The starting design is a 64-residue helical minibinder that lays its second and third helices against a HEAT repeat domain-containing protein from Streptomycetaceae.

The target, possibly a single domain of that protein: MIAADAHLPITLLDDPDPGIREVAAYALAAASSRAGEISAALHARFRVEDHARVRAGMLLAIAQLAREHRHEDATAFTRALWSDPARPAEVRVGAALGWLCQVDDPVPDTLRTTIEESVTPELCRLLSPSPWMRQVDDRGAEGLPHTLWQMLDPDTWPGPPEPVF

The starting binder: PSVKEQVEEIMESYGDDPEEMQKMIKDLIKLYNEVPDSEDAFDVFQDIVEVVEEIFEVIDELAQ

On binder helix 2, Gln22, Lys26 and Ile29 follow the target surface from Leu8 to Val23, with Lys26 forming a salt bridge to target Asp15. On helix 3, Phe56 sits among the target's Pro9, Leu12, Ala24, Ala27 and Leu28, while Phe42 and Asp60 reach target Arg134 and Arg34, respectively. All structures and binding changes here are computed, not measured. Each candidate makes a replacement in the baseline, the best binder so far.

Ile29Glu, on helix 2, is expected to hurt binding. The isoleucine rests against target Gly19, Ile20 and Val23, a nonpolar patch that probably offers a charged carboxylate little in return for shedding water. The candidate cannot be placed reliably, so its new contacts are unknown, and Ile29 stays.

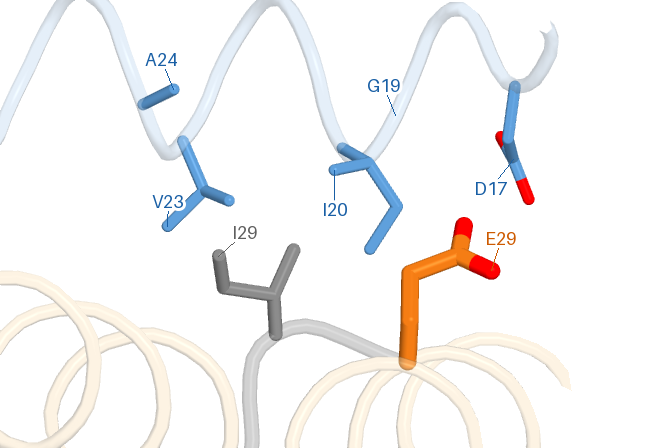
Ile29Glu, with the old side chain in gray, the new one in orange, and target residues including Gly19, Ile20 and Val23 in blue. Throughout, dashed lines are the polar contacts of just the one model drawn; a bond that most other predictions lack is treated as absent in the text.

With Glu57Leu, on helix 3, predicted binding is weaker. The glutamate only grazes target Ser32, and the leucine version yields no dependable placement, so the contacts do not explain the loss. The starting design remains the baseline.

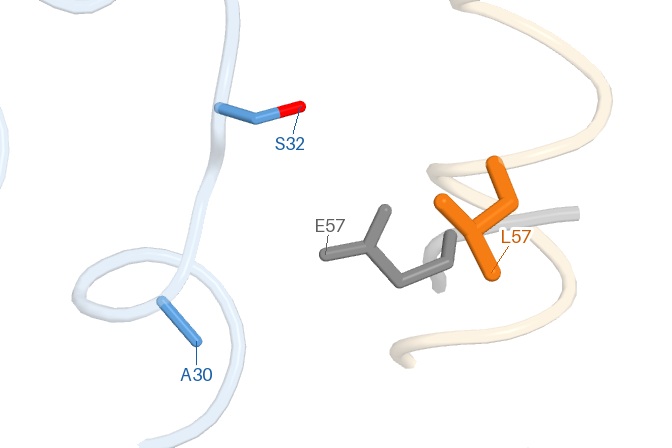
Glu57Leu beside target Ala30 and Ser32.

Tyr32Met, on helix 2, is predicted to be deleterious. The tyrosine makes only glancing contact with target Pro129, and how the methionine candidate sits is uncertain. The aromatic ring may help support the binder's own shape, though the contacts cannot establish this. Tyr32 is retained.

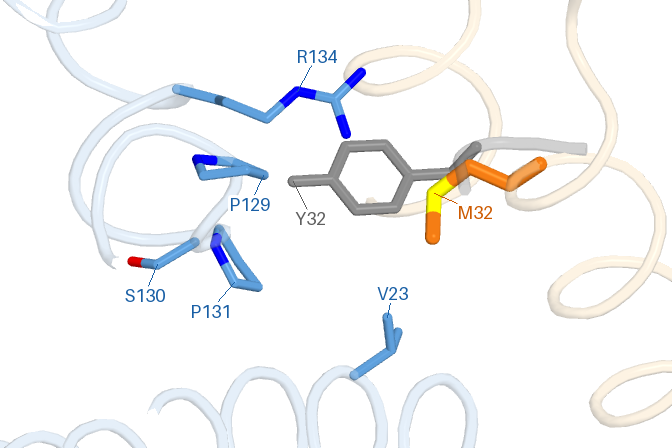
Tyr32Met with target Val23, Pro129, Pro131 and Arg134.

Asp60Trp, on helix 3, brings a predicted gain. The aspartate hydrogen-bonds to target Ser33 and forms a salt bridge with Arg34. Tryptophan instead lies against the target's Ala6, Pro9, Leu28, Ala31 and Arg34 and hydrogen-bonds to the Ala6 backbone. Covering this largely nonpolar surface with a broad ring apparently outweighs the lost charge pair. This candidate becomes the baseline.

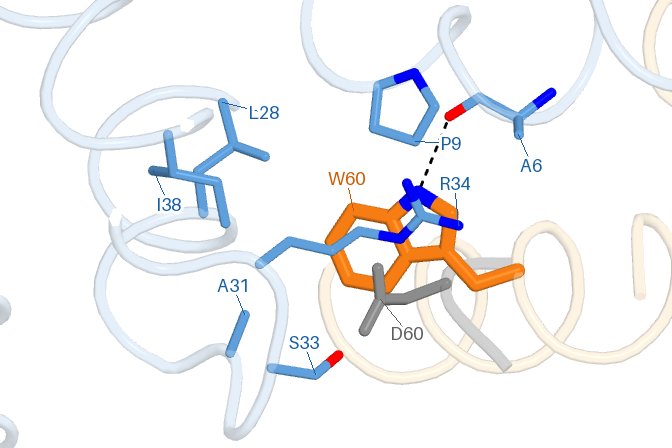
Asp60Trp among target Ala6, Pro9, Leu28, Ala31, Ser33 and Arg34.

Ile59Leu, one position earlier, is predicted to be neutral. Isoleucine contacts target Pro9, and leucine reaches Leu8 as well. The two similarly sized hydrophobic side chains seem to serve equally, and the baseline keeps Ile59.

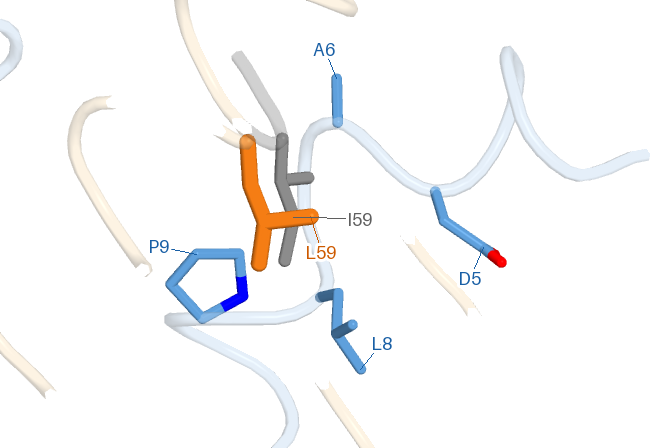
Ile59Leu next to target Leu8 and Pro9.

Ala63Ser, at the end of helix 3, leaves predicted binding about the same. Serine preserves the alanine's contact with target Ala6 and adds Ala4, which binder Pro18 now also meets. These small peripheral contacts appear to be worth little, and the replacement is not kept.

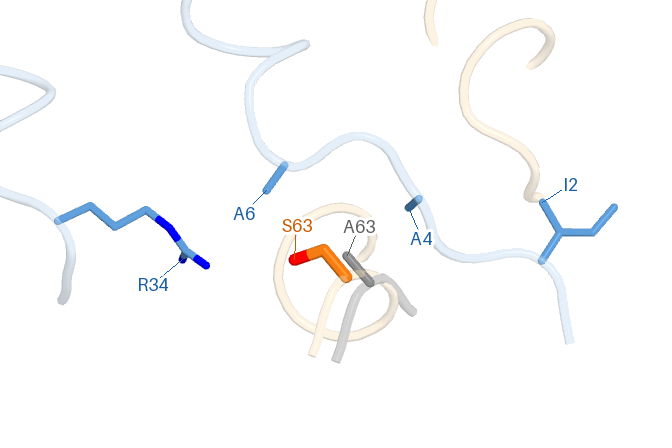
Ala63Ser near target Ala4 and Ala6.

Glu50Trp, on helix 3, is expected neither to help nor to hurt. In the baseline, the glutamate forms a salt bridge with target Arg134. Tryptophan finds no consistent partner, although binder Pro18 picks up target Ala4. The salt bridge therefore looks dispensable, and a large ring seems to add nothing without a surface to cover. Glu50 stays.

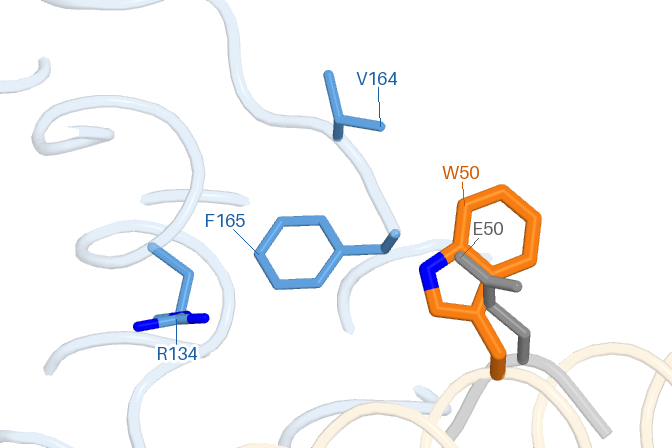
Glu50Trp with target Arg134, Val164 and Phe165.

Predicted binding holds steady with Pro18Asn, on helix 2. Both proline and asparagine lean on target Asp5, which suggests that this contact does not depend on the proline ring. The baseline is unchanged.

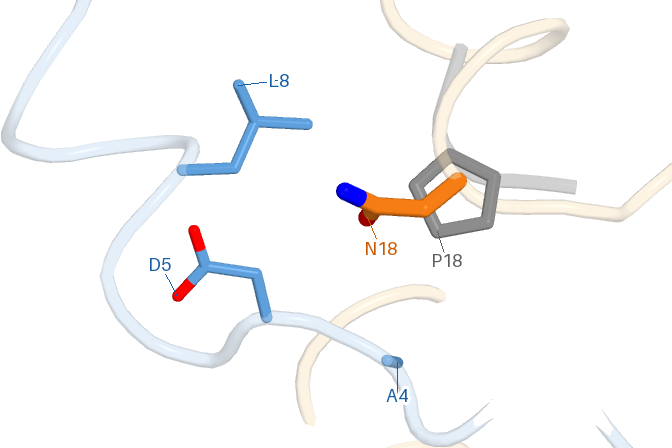
Pro18Asn alongside target Ala4, Asp5 and Leu8.

Gln22Leu, on helix 2, gives a large predicted gain. In the baseline, glutamine only skims target Leu8, Leu12 and Asp15, whereas leucine settles against Leu8 and Leu12. A hydrocarbon side chain plausibly suits these leucines better than a polar amide does.

The binder also shifts, so the gain may not be wholly local. Its Lys26 meets target Leu12 and its Tyr32 meets Val23, while its Glu19 approaches the similarly charged Asp5. Binder Phe42, Phe45 and Val52 lose target Pro129, Glu22 and Val23, respectively. Leu22 joins Trp60 in the baseline.

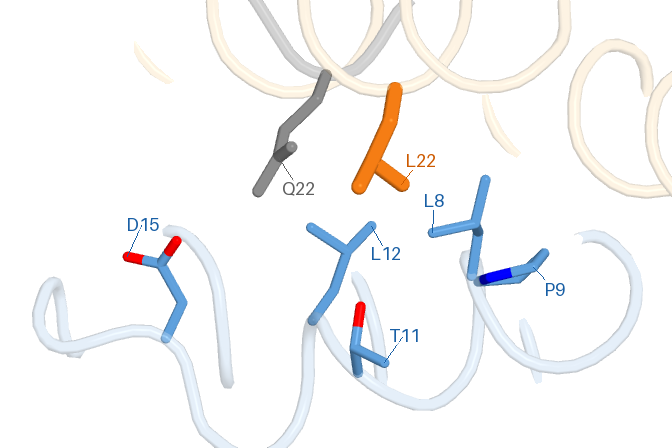
Gln22Leu with target Leu8, Leu12 and Asp15.

Val52Ile, on helix 3, is predicted to be beneficial. Direct contact does not explain this, since valine rests on target Ala27 and isoleucine hardly reaches it. Elsewhere, target Arg134 trades binder Phe42 for Phe45 and Tyr32, gaining a backbone hydrogen bond with the latter, and Phe45 leaves target Tyr26 and Pro131. The extra bulk may act indirectly by adjusting how the binder's helices fit together. Ile52 is carried forward.

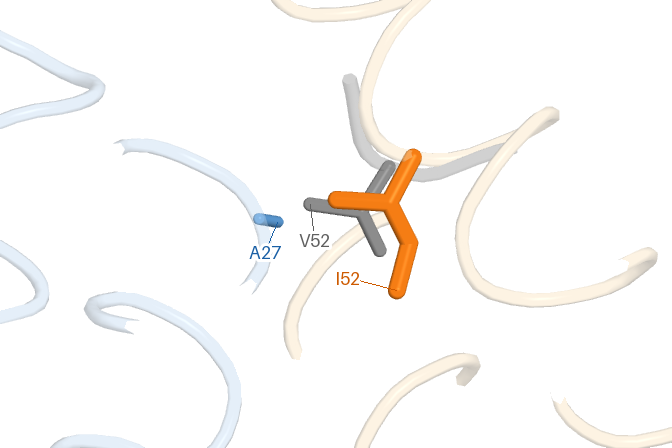
Val52Ile beside target Ala27.

Predicted binding is far weaker with Phe56Gly, on helix 3. The phenyl ring nestles among target Pro9, Leu12, Ala27 and Leu28, while glycine merely brushes His7 and Pro9. The binder moves, its Pro18 losing target Asp5 and its Glu19 and Leu22 losing Leu8. New contacts with target Gly19, Pro129 and Arg134 evidently do not compensate. Removing the ring probably empties a central hydrophobic site, and glycine may also loosen the helix. Phe56 stays.

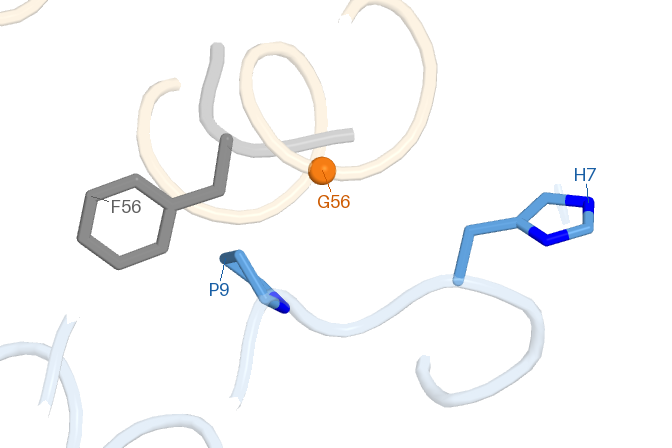
Phe56Gly near target His7 and Pro9, with the old binder superimposed on the new pose.

Leu22Met produces no clear predicted gain or loss. Methionine keeps the contacts with target Leu8 and Leu12 and adds Pro9, while binder Glu19 loses target Leu8 and binder Ile29 loses Ala24. Considered alongside glutamine, this suggests that nonpolar character matters more here than exact shape. The baseline retains leucine.

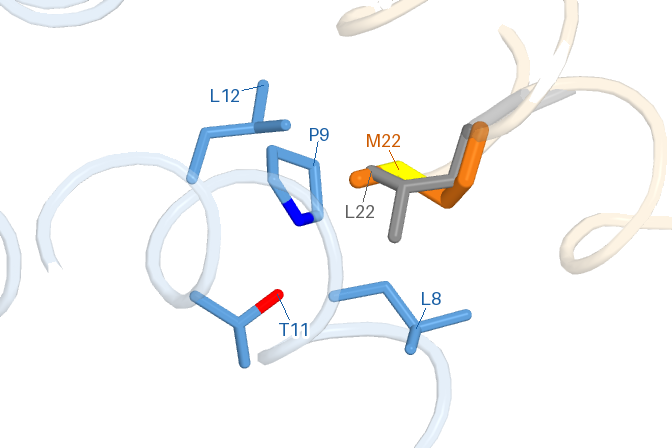
Leu22Met among target Leu8, Pro9 and Leu12.

Asp37Pro, in the loop between helices 2 and 3, is predicted to be neutral. The aspartate's salt bridge to target Arg134 gives way to a faint touch from proline. Competition from water may leave this charge pair with little net value. The candidate is not adopted.

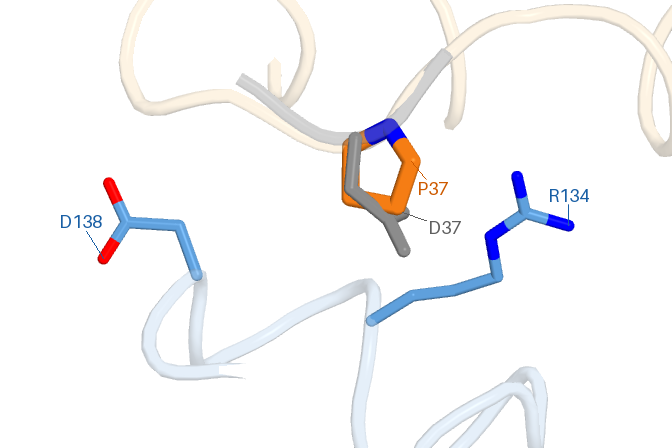
Asp37Pro with target Arg134 and Asp138.

Glu57Asp is expected to make little difference. Glutamate lightly touches target Ser32 and Ser33, and the shorter aspartate reaches only Ser32, while binder Glu19 slips off target Leu8. Since leucine fares worse here on the starting design, charge or polarity may matter more than length. Glu57 remains.

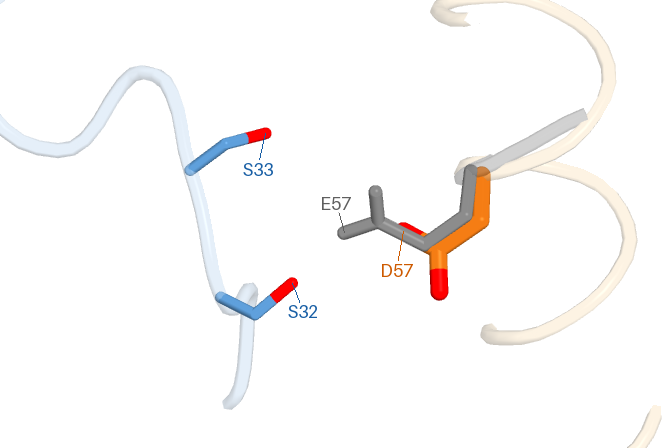
Glu57Asp next to target Ser32 and Ser33.

With Ile25Leu, on helix 2, predicted binding is essentially unchanged. Leucine turns a marginal contact with target Leu12 into a fuller one, but binder Ile29 and Val49 lose target Ala24 and Ala27, respectively. These effects may cancel, and the baseline keeps Ile25.

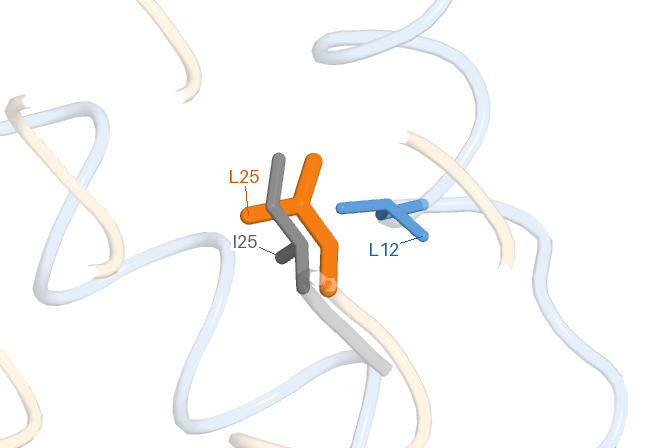
Ile25Leu beside target Leu12.

Glu53Lys, on helix 3, leaves predicted binding level with the baseline. Both side chains lie against target Ala27, and lysine extends to Ala30. Tolerance of the reversed charge suggests that these alanines meet mainly the side chain's hydrocarbon stem. The replacement is not carried forward.

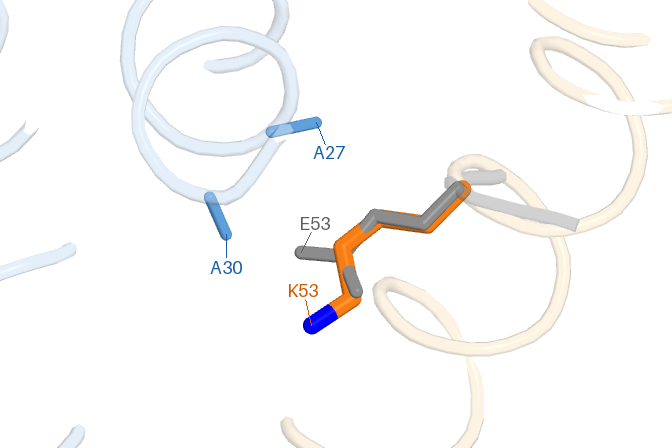
Glu53Lys with target Ala27 and Ala30.

The best design overall combines Gln22Leu, Val52Ile and Asp60Trp. Its predicted binding is far stronger than that of the starting design, and its interface is modelled with confidence.

Its sequence is: PSVKEQVEEIMESYGDDPEEMLKMIKDLIKLYNEVPDSEDAFDVFQDIVEVIEEIFEVIWELAQ

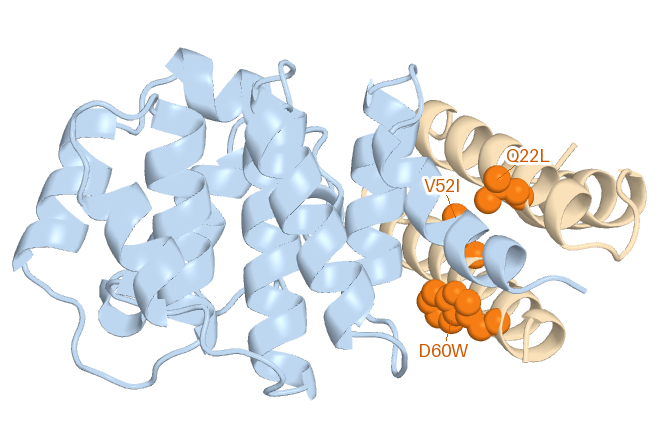
The final complex, with the target in pale blue, the binder in pale orange, and side chains that differ from the start as orange spheres.

The predictions favor a binder that covers the target's nonpolar surface from Ala6 to Ala31 with well-fitted hydrophobic side chains. On binder helix 3, that means a central aromatic ring at Phe56, a tryptophan at position 60 that both packs and hydrogen-bonds, and isoleucine over valine at 52, perhaps for indirect reasons. On helix 2, it means leucine or methionine at 22 against target Leu8 and Leu12, and a nonpolar residue such as Ile29 over target Ile20 and Val23. Tyrosine is preferred to methionine at binder position 32, and an acidic residue to leucine at 57.

Binder positions 18, 25, 53, 59 and 63 tolerate the alternatives tried, and the salt bridges from 37 and 50 to target Arg134 each appear expendable. The changes to avoid, by these predictions, are stripping the ring from position 56, placing an acid at 29, and adding a hydrophobic side chain where, as at 57, the nearest target contacts are polar.